# Mutations in a minibinder against nucleoside 2-deoxyribosyltransferase

Target, the enzyme from Aggregatilinea lenta: MRNDFIVYLAGPISGCSYDGCTDWREYVMRALPDGITGLSPMRSKQYLIGETTVADQYDAKVLSTQRGIFARDSWDCRRCDAILVNLLGAEKVSIGTVMEIAWAHAFNKPVVLVMEEEDNLHEHSMLREA

Starting binder, 68 residues: QRYRAKIYISYRTLERDENGNRIYRYRRIVPPAPNEDGERVLTPEEIYEQLLDALEEVIRQIAEQEAQ

The two are predicted to dock like this:
């Protein structure tokens, strides 16, 4: 018997507020039907509650060091069944999100991506190919 | 938040053409008729409904492939 299908919830975090990067992920996780689990890169990061601008890294938090973020995010992309990428409202380029899209391509994972057709910094022909 | 620009949802299915290339699907979501203030905007919930629908299509195809 199959365990749940796993969907990794990609999208900008650095430079966003904690609420701005967690609210939509929590909405999606609650809205997914039984049998599909949303996998958030913000899980176990409650120490960031209240951050108005999440930093690129936090040296005192193992899950939020540069190495910790890279290791967990890349493994999540490898083990998931599909990746959902939310680029709506992005105010700056999210290198982490771009890397996760590239990982999805390399790991042969289906990608569901949403963004504005115009005025989004991530609008690029290379990302459309992924 | 509210979105005035056209939104697109792209997704890659597990379907392949005769050359083995993955087939991409594309949906375009345009703001609806003007609201009470005359604005043509989408709510996040309206976008998420279509996003989740696209995701469920992808998951259904994965489940079908695994059953073969």

The site had two main parts. The binder's first strand paired with the target's strand from V111 to M115 and reached target E117. The binder's helix lay across a mostly hydrophobic surface, running from target W24 and Y27 past L84 and V7 to F5.

All structures and effects on binding described here came from computational prediction, not from experiments. Each variant was compared with the parent, the best design at that point.

## The hydrophobic surface and nearby loops

Y11F + L55F + I59M came out far behind the starting design in the prediction. In the parent, binder Y11 rested on target V112, L55 on target V7, and I59 on target F5 and I36. The variant could not be placed reliably. Phenylalanine at 55 may have crowded the interface, but no single mutation could be blamed.

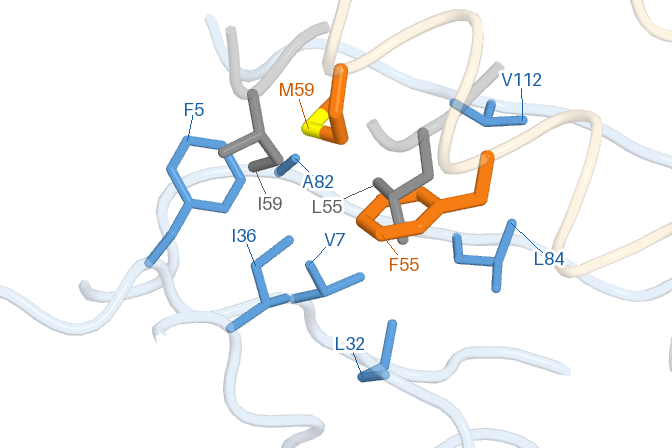
L55F + I59M near target F5, V7 and I36, with old side chains gray, new ones orange and target residues blue. Dashes in these pictures mark polar contacts in a single prediction; the text goes by what most predictions agree on, which may be fewer bonds.

With Y24R, the prediction moved ahead, and this variant became the parent. The binder's loop tyrosine had hydrogen-bonded to the backbone of target E129; arginine reached the backbones of both R128 and E129 and lay against E129. Binder R12 also gained a bond to that residue's backbone. Arginine's several hydrogen-bond donors probably suited the carbonyls there.

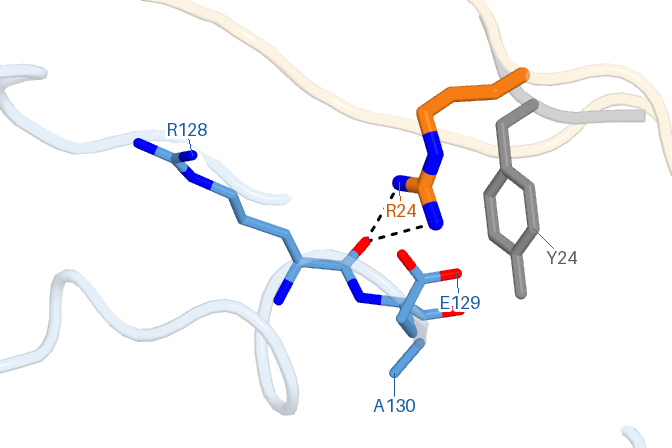
Y24R beside target R128, E129 and A130.

Y3K fell behind in the prediction. The loop tyrosine had no consistent partner in this parent, and lysine only grazed target E116. Binder E45 and L51 lost contact with target Y27 and L84, respectively, but the local contacts did not explain the result.

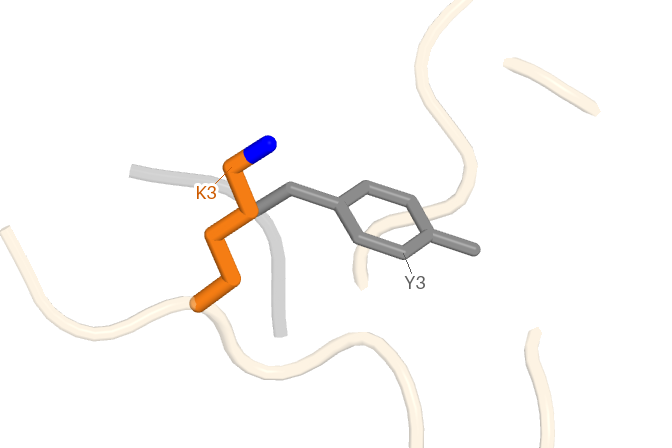
Y3K, with the old binder laid onto the new pose.

## The helix and the paired strand

The prediction put S10L + I59L + I62N far behind. Binder L10 kept the backbone bond to target L113 and added side-chain contact with L113 and R128, while binder L59 still met target F5 and I36. Binder I62 had covered target F5 and D81, whereas asparagine merely brushed P110. Losing that hydrophobic cover was a plausible cause, though not isolated here.

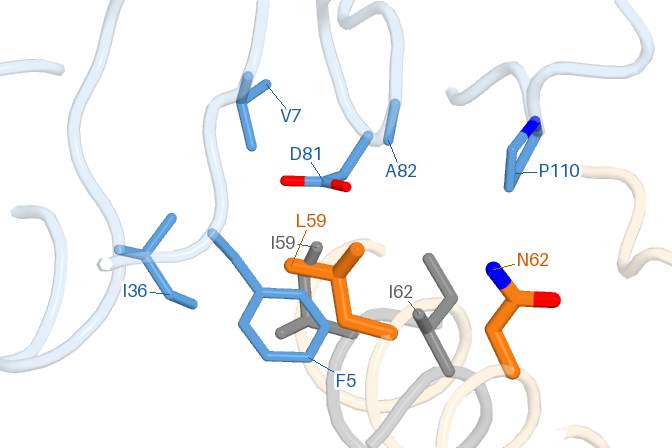
I59L + I62N near target F5, I36, D81 and P110.

R2I + R12L + Y48L ended up behind in the prediction. Binder position 2 had no lasting contact either way. In the binder's loop, L12 traded arginine's salt bridge and hydrogen bond with target E129 for contact with N108, and on the helix L48 kept target Y27 but lost W24. The pose also shifted, moving binder K6's backbone bond from target E117 to M115, so the causes were entangled.

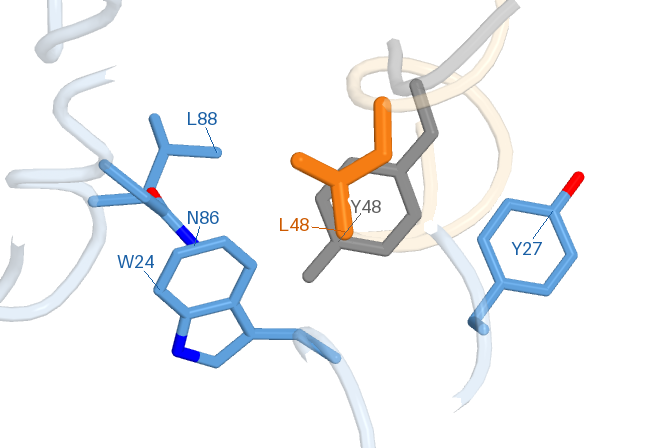
Y48L near target W24, Y27 and L88.

R4P + L51A + I62N also trailed the parent in the prediction. Binder loop position 4 stayed without a regular partner. Binder L51 had sat against target L84 and V114, which alanine hardly reached, and N62 only skimmed target F5 and P110. Binder E66 lost its salt bridge to target R2. Both helix mutations thinned the hydrophobic contact, and either might have mattered.

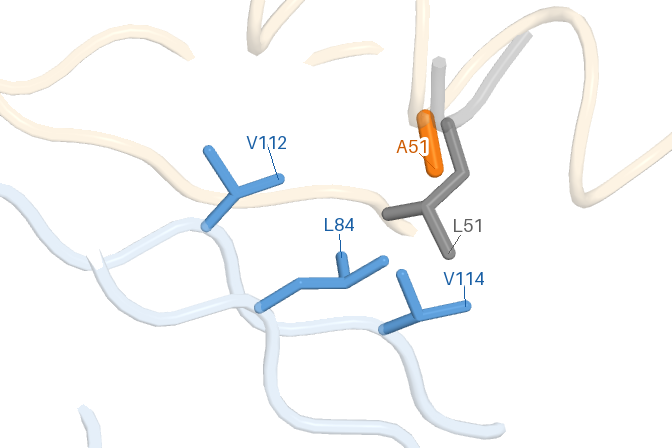
L51A facing target L84, V112 and V114.

R2K + Y8N + R12Y came out about level in the prediction and was not kept. Binder position 2 remained unengaged. On the strand, N8 preserved the backbone bond to target M115 but lost tyrosine's contacts with M115 and E117 and its hydrogen bond to E123. Binder Y12 gave up the salt bridge to target E129, yet hydrogen-bonded to it and lay against E129 and A130. Gains and losses may have cancelled.

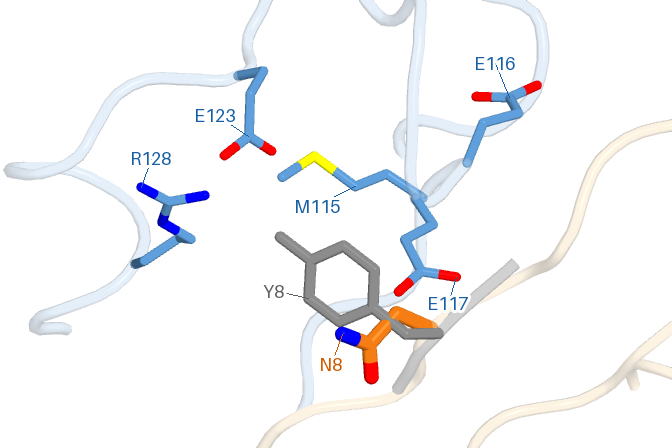
Y8N near target M115, E117 and E123.

Alone, Y48L landed behind in the prediction. The binder's tyrosine had met target W24 and Y27; leucine touched Y27, V28 and A31 instead. Binder E45 also left target Y27, and binder R24 lost its bonds to the target backbone. Both L48 variants lacked the W24 contact, suggesting that this aromatic patch preferred a large ring.

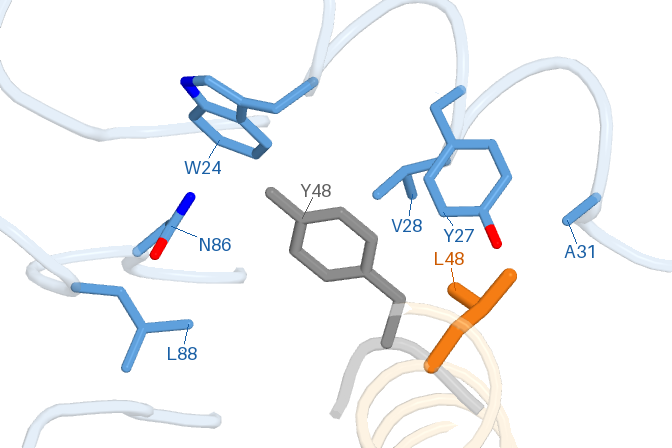
Y48L among target W24, Y27, V28 and A31.

For I47L, the prediction placed the variant behind. Both side chains touched target L88 from the helix. Binder I7 lost target E116 and binder E45 lost target Y27, although Y48 gained target V28. Isoleucine's branching may have fitted better, but the contacts offered no clear explanation.

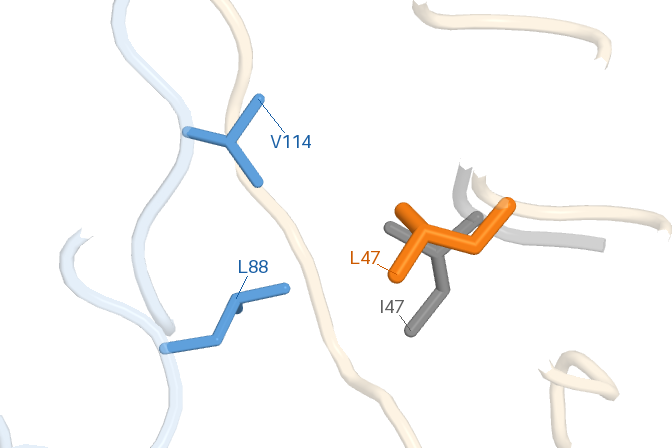
I47L beside target L88 and V114.

## The edges of the site

A5W came out behind in the prediction. Alanine, early in the binder's first strand, had lightly touched target E118, and tryptophan found no stable partner. The added bulk apparently bought nothing, though the contacts said little about why it hurt.

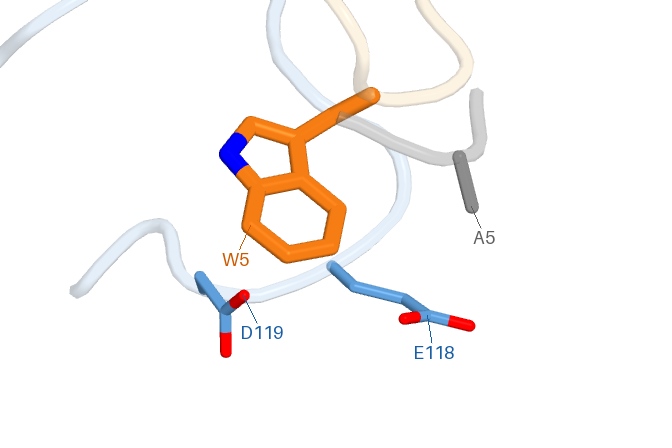
A5W near target E118 and D119.

I62S dropped far behind in the prediction. Serine gave up isoleucine's contacts with target F5 and D81 and scarcely reached P110. Binder A63 also left target F5, and binder E66 lost its salt bridge to target R2. This single mutation suggested that a sizeable hydrophobic side chain at 62 held down the end of the helix.

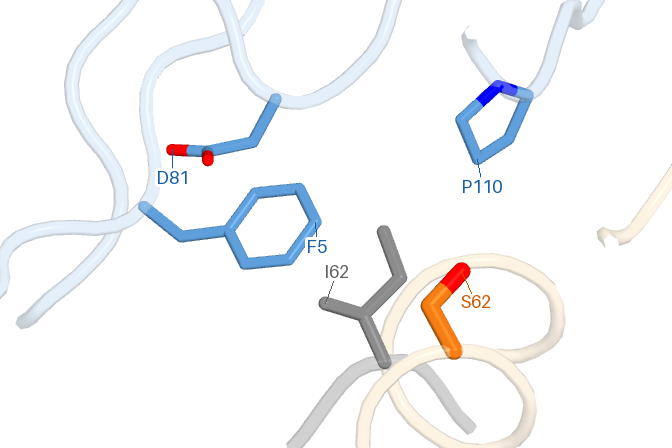
I62S near target F5, D81 and P110.

## The strand, helix and adjoining loops

S10L + Y11E + L52I came out ahead in the prediction and became the parent. Binder I52 added target V28 to leucine's contacts with A31 and L32. Binder Y11 had rested on target V112, whereas E11 only grazed P110. Binder L10 lay against target V111 and bonded to its backbone, where serine had paired with L113.

The strand had slid by two residues: binder R4 replaced K6 opposite target E117, and binder Y3 gained target G89 and E116. The new pairing or the broader helix contact may have helped, but no mutation could be credited separately.

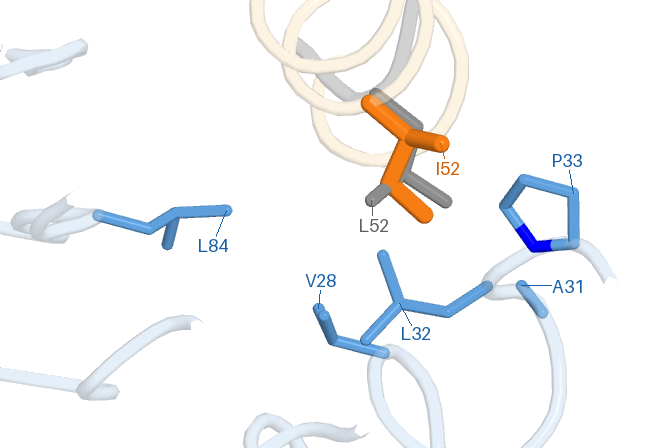
L52I against target V28, A31 and L32.

Against this parent, I62N was behind in the prediction. Asparagine lost isoleucine's contact with target F5 and only just reached P110. As with serine, binder A63 and E66 let go of target F5 and R2, supporting the inference that small polar residues could not anchor this end.

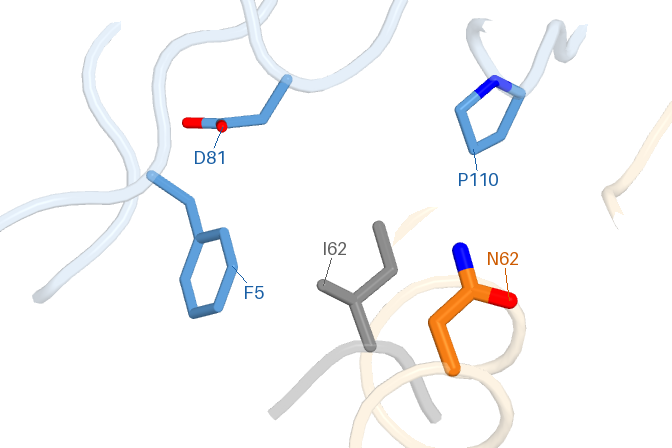
I62N near target F5, D81 and P110.

The prediction left R4P far behind. Proline retained a backbone bond to target E117 but lacked arginine's side-chain contact with it. Binder Y3, L51 and E66 also lost contacts with target G89, V112 and R2, respectively. Proline's rigidity, or the missing positive charge beside a glutamate, may have unsettled the loop.

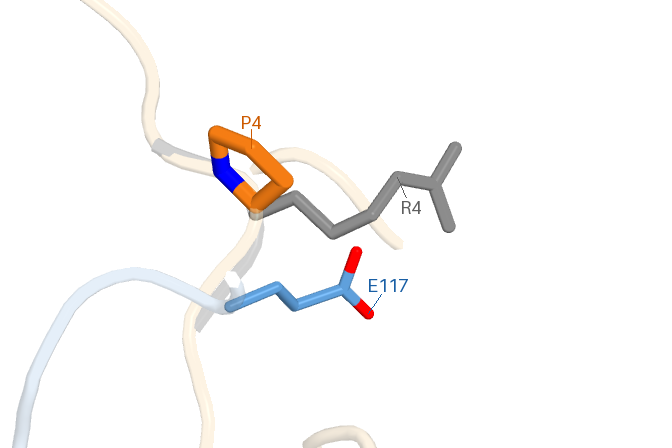
R4P beside target E117.

T43Y came out far behind in the prediction too. Neither residue in this binder loop held a target contact, yet the pose shifted. The earlier pairing returned, with binder K6 opposite target E117 and Y8 opposite target M115, and binder Y3 left target G89 and E116. The effect seemed indirect, and the contacts did not reveal its origin.

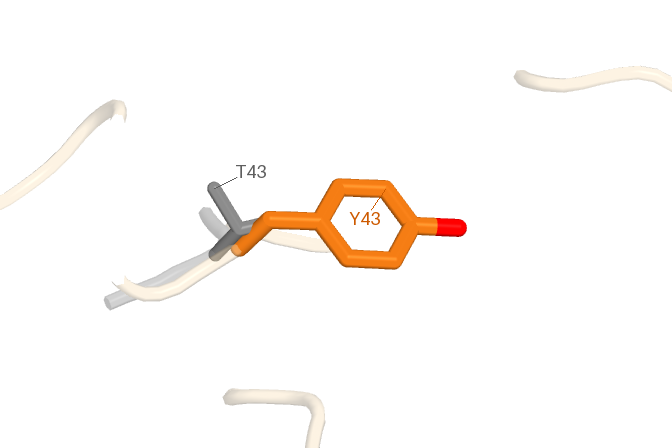
T43Y in the binder.

Y3K + E49R + I59L fell far behind in the prediction. Binder Y3 had lain across target L88, G89 and E116, while lysine only brushed E116. On the helix, R49 lost glutamate's hydrogen bond to target Y27 and hardly touched A31; L59 kept target F5 and I36. The lost ring and hydrogen bond were plausible causes, though their shares were unknown.

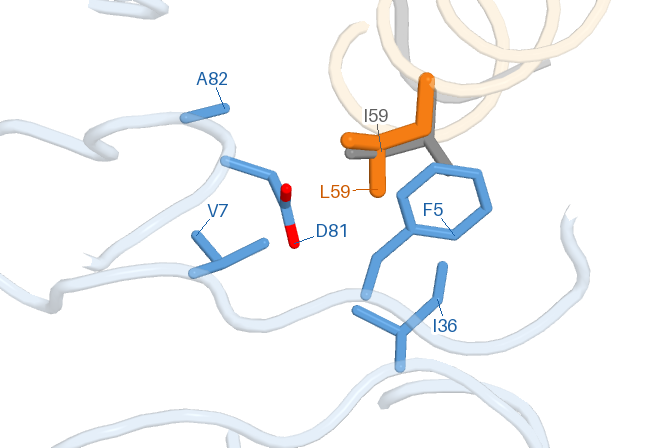
I59L near target F5, V7 and I36.

## The whole interface

The best design carried S10L + Y11E + Y24R + L52I and came out far ahead of the start, with a confidently predicted interface.

Its sequence: QRYRAKIYILERTLERDENGNRIRRYRRIVPPAPNEDGERVLTPEEIYEQLIDALEEVIRQIAEQEAQ

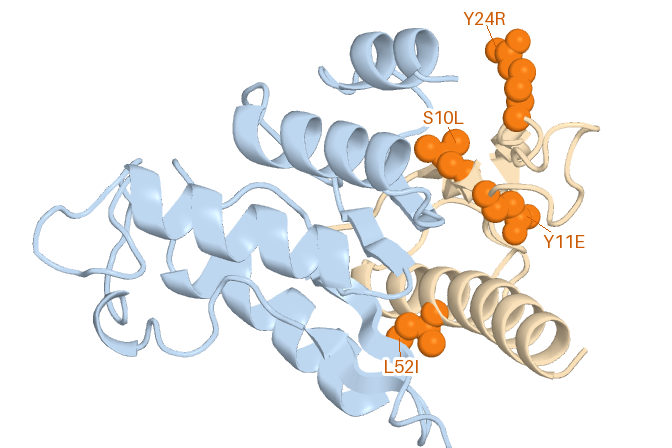
The final complex, with the target pale blue, the binder pale orange and side chains that differ from the start as orange spheres.

The predictions favored a binder strand paired through positions 4, 6, 8 and 10 with target E117, M115, L113 and V111. Tyrosine at binder position 3 and arginine at 4 suited its leading loop. Arginine at 24 helped when introduced, although it held no steady contact in the final pose.

On the binder's helix, they favored an aromatic residue at 48 against target W24 and Y27, isoleucine at 47 beside target L88, and a bulky hydrophobic residue at 62 over target F5. Aliphatic side chains at 51, 52, 55 and 59 filled the surface between, though none was tested alone, and binder E66 paired with target R2. The changes to avoid were small polar residues at 62, leucine at 47 or 48, lysine at 3, proline at 4, and large aromatics at 5 or 43, where they found nothing to touch.